Client: What are the two sequences?

Consultant: The target is a bacterial MAPEG family protein: MSNTAIALLGFTSWTLLLASTIAMMRGFLSMKGDHALNSYSPDGADVSAFSNRLCRAHANCLENLPLFAVIGLYALITQQTSALDSLALVLLAARIGQSTIHLISTSVVAVMLRASFFSVQLGLMAWFIFNLI

The starting binder is a nanobody: QVQLVESGGGLVQPGGSLRLSCAASGSSISAYTMGWYRQAPGEQRESVASMYTDGDTYYADSVKGRFTISRDNAKNTVALQMNSLKPEDTAVYYCHAISDYGPFDDSYWGQGTQVTVSS

The two are predicted to dock like this:
Amino acid sequence: MSNTAIALLGFTSWTLLLASTIAMMRGFLSMKGDHALNSYSPDGADVSAFSNRLCRAHANCLENLPLFAVIGLYALITQQTSALDSLALVLLAARIGQSTIHLISTSVVAVMLRASFFSVQLGLMAWFIFNLI
Amino acid sequence: QVQLVESGGGLVQPGGSLRLSCAASGSSISAYTMGWYRQAPGEQRESVASMYTDGDTYYADSVKGRFTISRDNAKNTVALQMNSLKPEDTAVYYCHAISDYGPFDDSYWGQGTQVTVSS
Repeated sequence: MSNTAIALLGFTSWTLLLASTIAMMRGFLSMKGDHALNSYSPDGADVSAFSNRLCRAHANCLENLPLFAVIGLYALITQQTSALDSLALVLLAARIGQSTIHLISTSVVAVMLRASFFSVQLGLMAWFIFNLI
Repeated sequence: QVQLVESGGGLVQPGGSLRLSCAASGSSISAYTMGWYRQAPGEQRESVASMYTDGDTYYADSVKGRFTISRDNAKNTVALQMNSLKPEDTAVYYCHAISDYGPFDDSYWGQGTQVTVSS
């Protein structure tokens, strides 16, 4: 299994993990009677700061998953994974790093670190596209 | 452990104002997301307003522009200023505290204070 395929499944699994955590947290709060099941804000702002960070981190993964998924799947279908394989796992690591920092803090330093991780991902995706054209 | 005690509820005419207050003891509120929930008869508890540890706020759509949450860390209190009250705002209002560290943090509740807006 190529590093491109591992990175694709890894990015998807990470996004799924964040979504699952949101669902379990909301289920926990509703089972305790702390919050109506049908009234959760999509951004999680109505629960806590952690809930807001978790929902925003998930949304950012979801917004970027299609970009990487198209690039990676195109490379897999056209048998061009060699153009991505050396750096695909770096992209995945940067995504996980960005999301992890987002979960921990919203400080100025945390925002700057997230922006750095995100810039690596954008640069890699542009590079991958360039190599596939 | 945080203990929360609400005050300031009562009967008010539509268009009127009330200020709810929540006094906290046992721990500093500076470490918690503080919020107000309400529960009308026969309904589930709903979030009304929250203030995060960094001072950012959340308001339910039904109260935006009418309700204002504030905190005073020195007095260890949180308040809800409720203006332009409507009969739909009639409920028991609860003060709430939750840690900001994980997905399964414990929450703490006050006893509730009744707000009645009679037409």

Client: Where is the site?

Consultant: It covers helical target residues from Thr21 to Lys32 and Ala49 to Arg53, the loop between them, and nearby Thr106. Numbering is sequential along each chain, without an antibody scheme. All structures and binding effects here are computed, not measured. Each step changes the best design so far, called the template. The starting one has no reliable pose.

Client: Is F104P, in CDR3, predicted to gain affinity?

Consultant: No, predicted affinity falls. Proline removes an aromatic ring and constrains the loop, but neither version docks convincingly, so contacts cannot explain the drop.

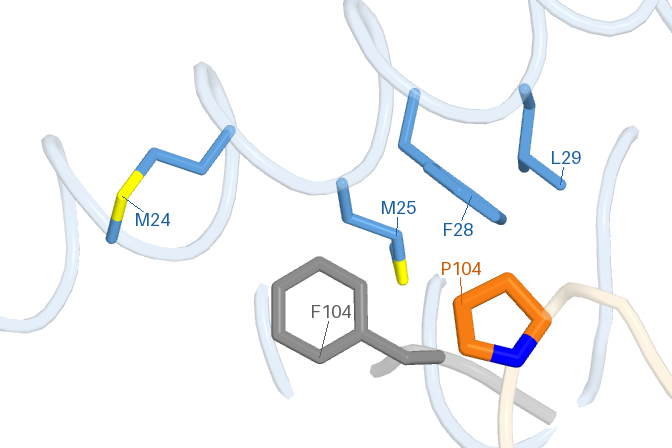
F104P near target Met25, Phe28 and Leu29, with the old side chain gray, the new one orange and target residues blue. Here and below, any dashes link polar atoms that lie close in one sampled model; only those that persist from model to model count as bonds in the text.

Client: Is the Y52F, Y101D, D105F variant predicted to bind more strongly?

Consultant: Yes, it appears to, and it becomes the template. A defined pose emerges. In CDR2, Phe52 lies against target Ala45, Ser48, Ala49 and Asn52. In CDR3, Phe105 meets the target's greasy Met25, Phe28 and Leu29, a natural setting for a ring, while Asp101 makes no lasting contact. No single swap can take the credit.

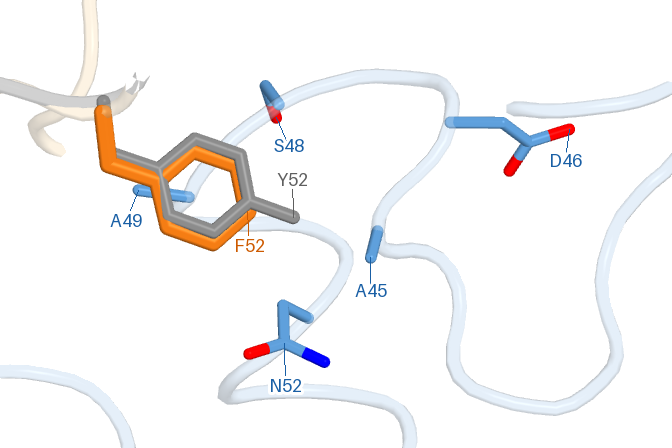
Y52F beside target Ala45, Ser48, Ala49 and Asn52.

Client: What would you expect from D56R, in CDR2?

Consultant: Expect weaker binding, likely. The binder's Asp56 has no stable partner, yet with arginine the pose becomes uncertain. The contacts offer no reason, and the template stays.

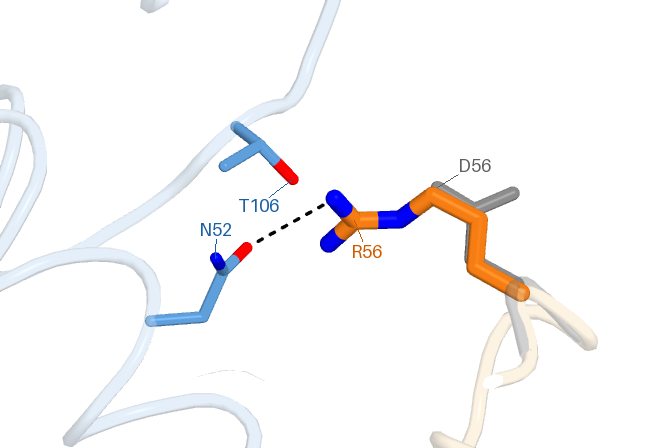
D56R near target Asn52 and Thr106.

Client: Sort S50Q with P103L: stronger, weaker or no change?

Consultant: Stronger, by prediction, so both carry forward. The binder's Ser50 only grazes target Ala45 and Asp46, whereas the longer Gln50 rests on Asp46. In CDR3, Leu103 takes over proline's contact with target Phe50, though Phe105 loses target Leu29. Better reach may help, but the swaps' shares are unknown.

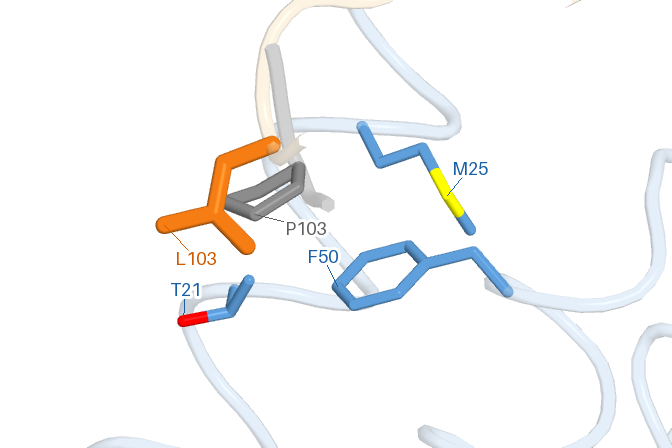
P103L near target Thr21, Met25 and Phe50.

Client: Is combining Q50S, F52Y and S107F likely to hurt?

Consultant: Yes, it likely hurts a great deal. No dependable pose remains. Two swaps restore starting residues in CDR2, and the third removes the hydroxyl through which CDR3's Ser107 hydrogen-bonds to target Asp34. Any of them could be responsible.

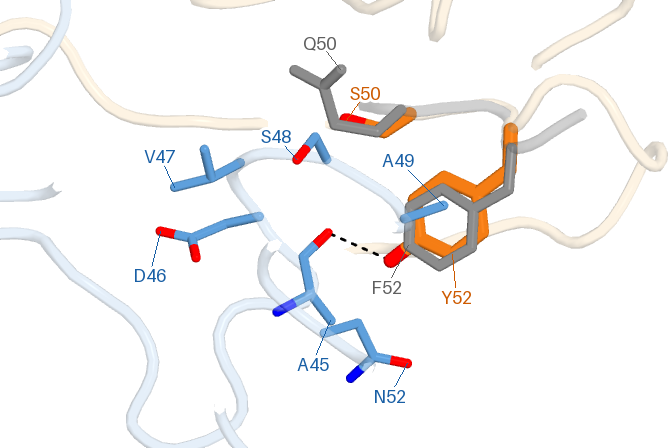
F52Y and Q50S beside target Ala45, Asp46, Ser48 and Asn52.

Client: Does D100I raise predicted affinity?

Consultant: No, it lowers it sharply in the model, and docking turns unreliable. In CDR3, Asp100 touches target Ala49, hydrogen-bonds to the backbone of target Phe50, and holds Arg53 through a backbone hydrogen bond and a salt bridge. Isoleucine has neither charge nor a polar side chain, so it probably undoes this anchor.

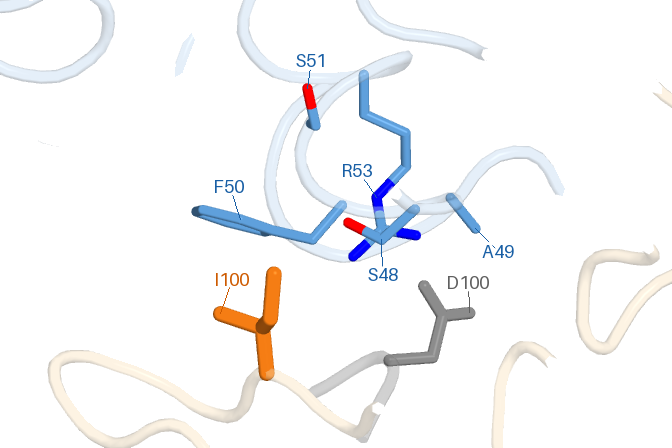
D100I laid onto the template's pose, near target Ala49, Phe50 and Arg53.

Client: Should Y58K, D100L and F105P together bind more strongly?

Consultant: No, the variant appears to bind much more weakly and has no settled pose. It gives up CDR2's Tyr58 on target Ala45 and Asp46, Phe105 on target Met25 and Phe50, and Asp100's polar bonds. Leucine here echoes the isoleucine result, though the other swaps may contribute.

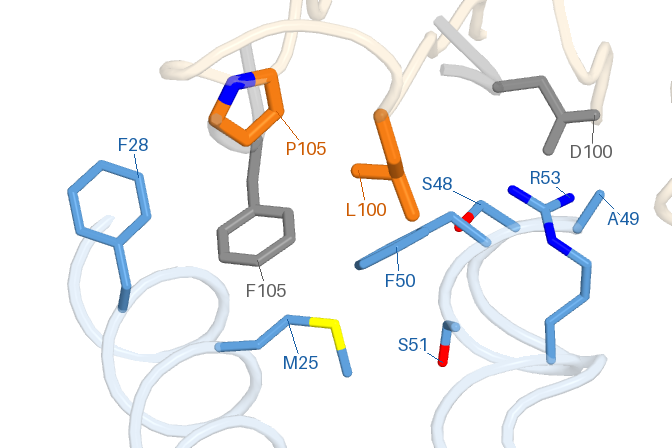
D100L and F105P laid onto the template's pose, near target Met25, Phe50 and Arg53.

Client: What would you expect from F52K, D54Y and F105Y?

Consultant: Expect far weaker binding, with no clear pose. Lysine puts a charge where the binder's Phe52 packs, and tyrosine adds a hydroxyl to Phe105's oily contact. Both plausibly cost something. CDR2's Asp54 only brushes target Thr106, and its swap cannot be judged separately.

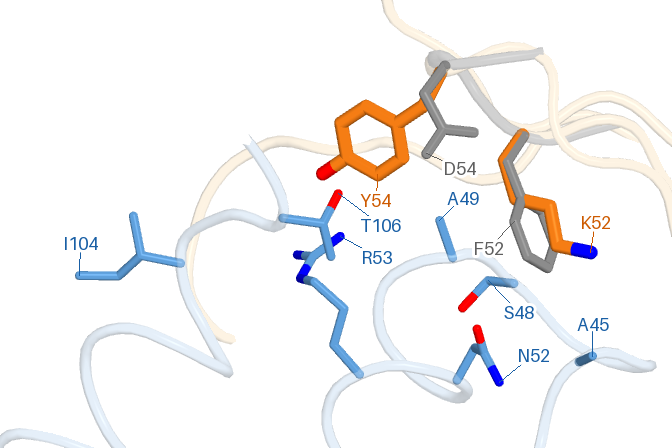
F52K and D54Y laid onto the template's pose, near target Ala49, Asn52 and Thr106.

Client: Which bin does D56R fall into on the current template?

Consultant: Stronger binder, as modelled, and it is kept. Where aspartate has no steady partner, the long Arg56 hydrogen-bonds to target Asn52, and the binder's Phe105 regains Leu29. The template now carries Gln50 and Leu103, which it lacked for the earlier D56R, so the benefit seems to depend on that background.

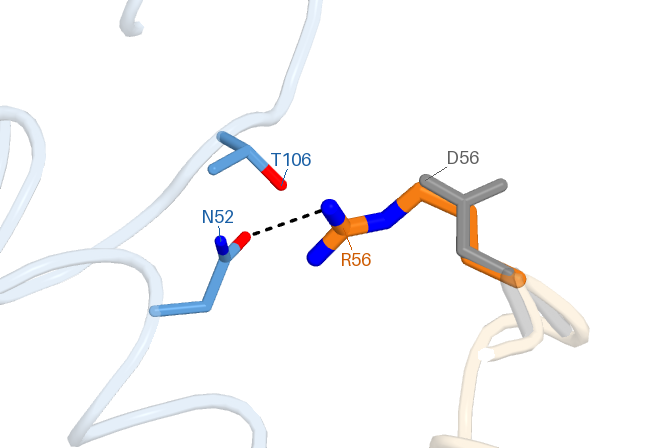
D56R with target Asn52 and Thr106.

Client: Is S107R likely to hurt the interaction?

Consultant: No, it should help, and it joins the template. The binder's Ser107 only skims target Asp34 in this pose. Arginine forms a salt bridge with that acid and leans on target Phe28, so both its charge and its length seem useful. The binder's Asp100 also gains a hydrogen bond to the backbone of target Ala49.

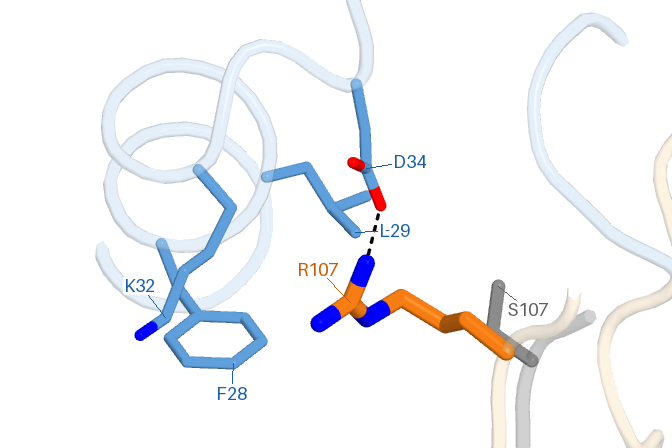
S107R beside target Phe28 and Asp34.

Client: Is Q50L a predicted gain in affinity?

Consultant: No, it is a large predicted loss. Leucine keeps glutamine's contact with target Asp46 and adds Val47, while the binder's Asp100 and Arg107 pick up contacts too. That does not explain the loss. Perhaps covering a charged aspartate with hydrocarbon costs more than the extra packing returns.

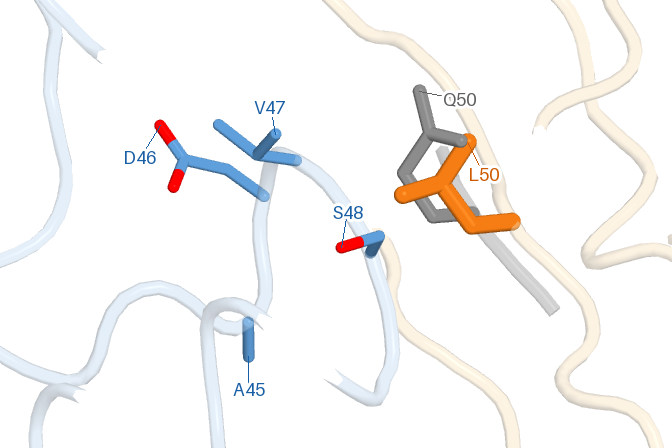
Q50L beside target Asp46 and Val47.

Client: Is the F52Y, F105D, R107S variant predicted to bind more strongly?

Consultant: No, it appears far weaker. Tyr52 hydrogen-bonds to the backbone of target Ala45 but loses Asn52. Asp105 leaves the target's hydrophobic patch and hardly reaches Lys32, and Ser107 trades the Asp34 salt bridge for a hydrogen bond. The binder's Leu103 and Phe104 move onto the patch, apparently without compensating, while its Thr33 and Ile98 lose their holds on target Ala49 and Ser48.

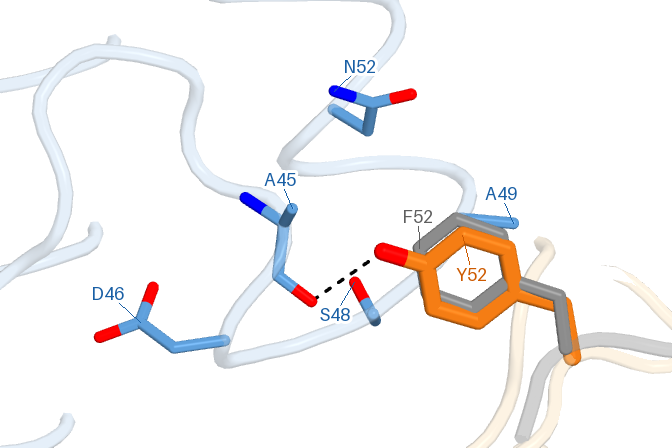
F52Y near target Ala45, Ser48, Ala49 and Asn52.

Client: What would you expect from F52S alone?

Consultant: Expect much weaker binding, and no trustworthy pose. Serine is too small to cover target Ala45, Ser48, Ala49 and Asn52 as the ring does. This lone swap suggests that the binder relies on Phe52's packing.

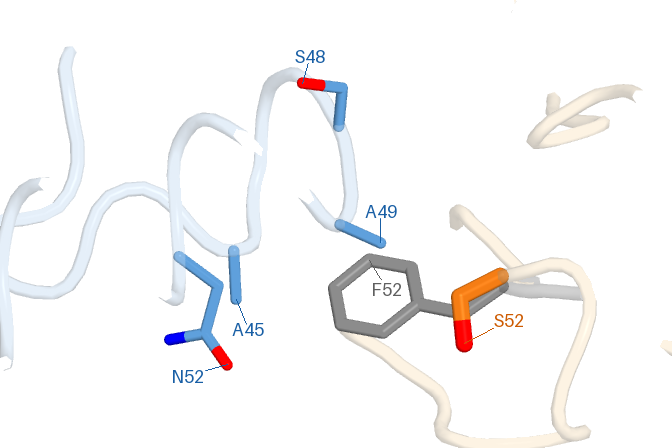
F52S facing target Ala45, Ser48, Ala49 and Asn52.

Client: Where would you sort G102F, F104P and D106S, all in CDR3?

Consultant: Under weaker binder, by prediction. Gly102 scarcely meets target Phe50, whereas Phe102 contacts it along with Thr21 and Met24. Pro104 gains target Phe28, and position 106 stays unengaged. However, the binder's Leu103 loses target Phe50, and Asp100 loses its backbone hydrogen bond to Arg53. The new packing may come at the expense of the loop's fit.

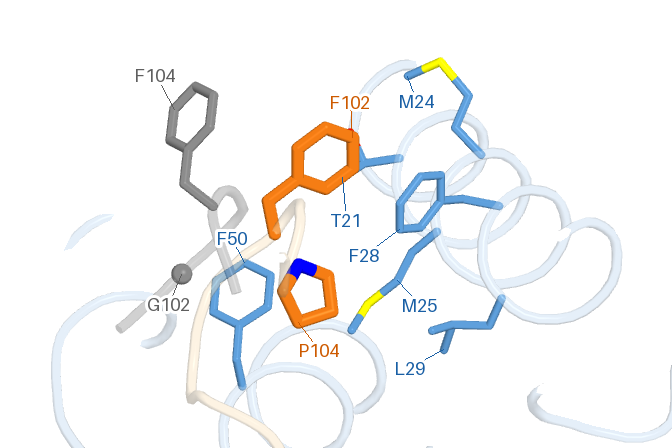
G102F and F104P, with the old binder laid onto the new pose, near target Thr21, Met24, Phe28 and Phe50.

Client: Are F52Y, G102Y and L103P likely to hurt?

Consultant: Yes, the predicted damage is large. Tyr52 again bonds to the backbone of target Ala45 and loses Asn52. Neither Tyr102 nor Pro103 finds a steady partner, so both lose touch with target Phe50. The binder's Phe104 moves onto target Met25 and Phe28 as Phe105 leaves Met25 and Leu29, suggesting a less favorable loop arrangement.

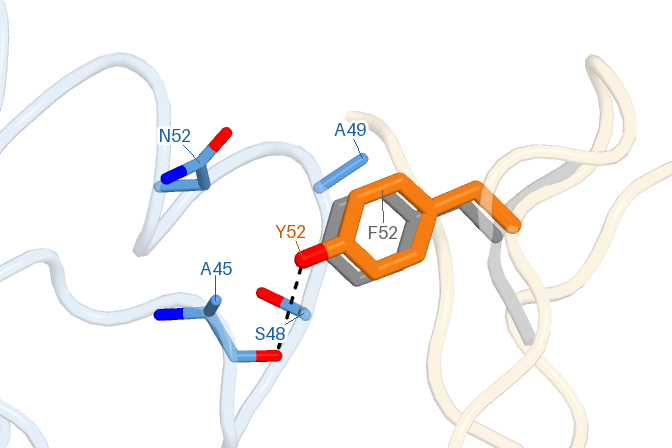
F52Y with target Ala45, Ser48, Ala49 and Asn52.

Client: Does Y58M improve predicted affinity?

Consultant: No, predicted affinity drops steeply and the pose becomes doubtful. The binder's Tyr58 lies against target Ala45 and Asp46. Flexible methionine presumably cannot replace that flat ring with its polar tip.

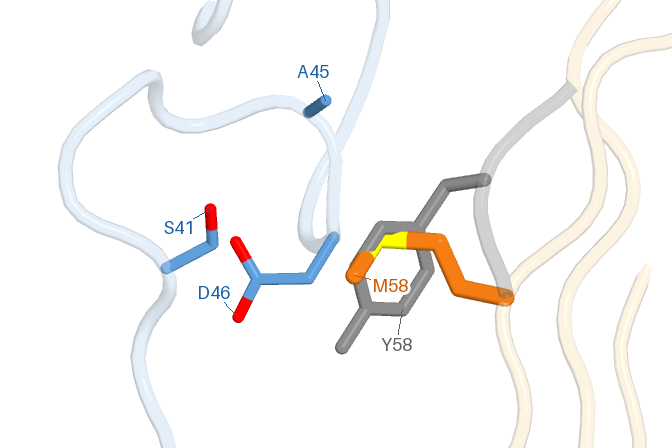
Y58M near target Ser41, Ala45 and Asp46.

Client: Should the F52S, G102F, R107E variant bind more strongly?

Consultant: No, it appears much weaker, with no firm pose. F52S is already costly alone, so the other swaps are hard to judge. Glutamate would be expected to repel target Asp34, which Arg107 attracts.

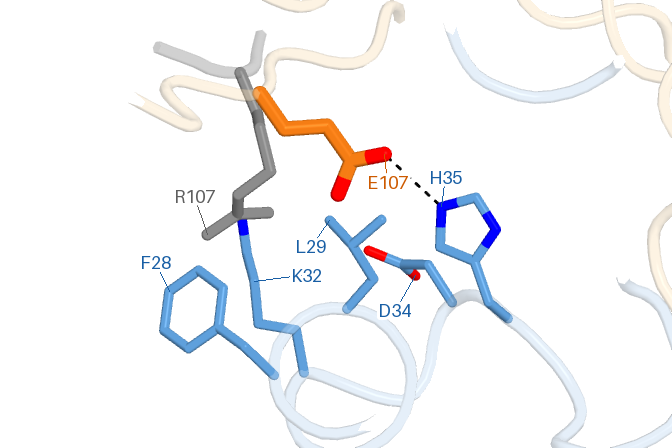
R107E near target Phe28, Lys32 and Asp34.

Client: What would you expect from G102F with R107S?

Consultant: Expect weaker binding, likely. Phe102 reaches the target's Phe50, Leu103 and Ile104, but Ser107 lets go of target Phe28 and Asp34. The binder's Asp100 also loses its bond to Ala49, and Phe105 loses Leu29. The added ring apparently does not make up for these losses.

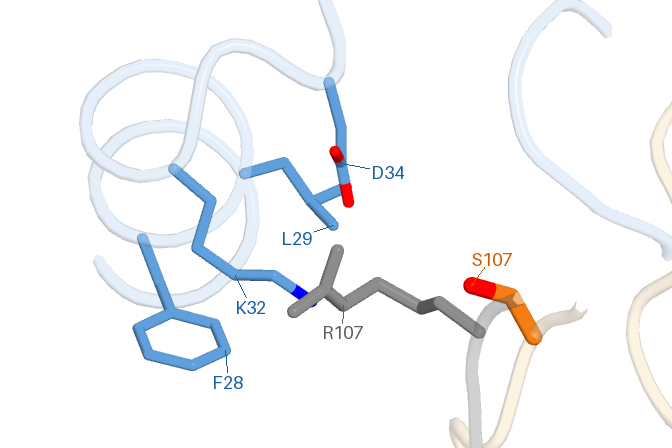
R107S near target Phe28 and Asp34.

Client: Which design comes out best?

Consultant: The template carrying S50Q, Y52F, D56R, Y101D, P103L, D105F and S107R. It is predicted to bind far better than the start, with a confidently modelled interface: QVQLVESGGGLVQPGGSLRLSCAASGSSISAYTMGWYRQAPGEQRESVAQMFTDGRTYYADSVKGRFTISRDNAKNTVALQMNSLKPEDTAVYYCHAISDDGLFFDRYWGQGTQVTVSS

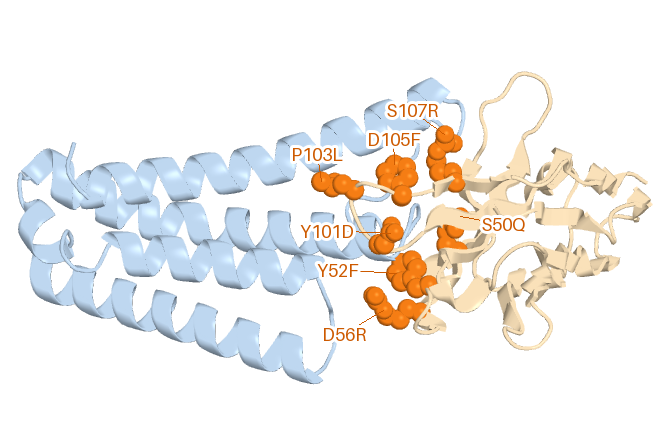
The final complex, with the target pale blue, the binder pale orange and side chains that differ from the start as orange spheres.

Client: So what does this target want from a binder?

Consultant: In CDR2, the predictions favor rings at Phe52 and Tyr58, covering the target from Ala45 to Asn52, and polar Gln50 beside Asp46. On that background, Arg56 helps by reaching target Asn52.

In CDR3, they favor Asp100 hydrogen-bonding to target Ala49 and Arg53, although its earlier salt bridge is absent from the final model. They also favor Arg107 paired with target Asp34, and hydrophobic Leu103 and Phe105 on the target's Phe50 and its Met25, Phe28, Leu29 patch, though those two are never changed alone. The binder's Thr33 and Ile98 add support at target Ser48, while framework residues, including Tyr37, Gln44 and Trp109, hold the target loop from Asp34 to Leu37.

The predictions argue against leucine at binder position 50, serine at 52, methionine at 58 and aliphatic side chains at 100. Tyrosine at 52 and rings at 102 also fare poorly, though only in combinations. Extra contacts alone do not promise stronger predicted binding, especially when existing ones are displaced.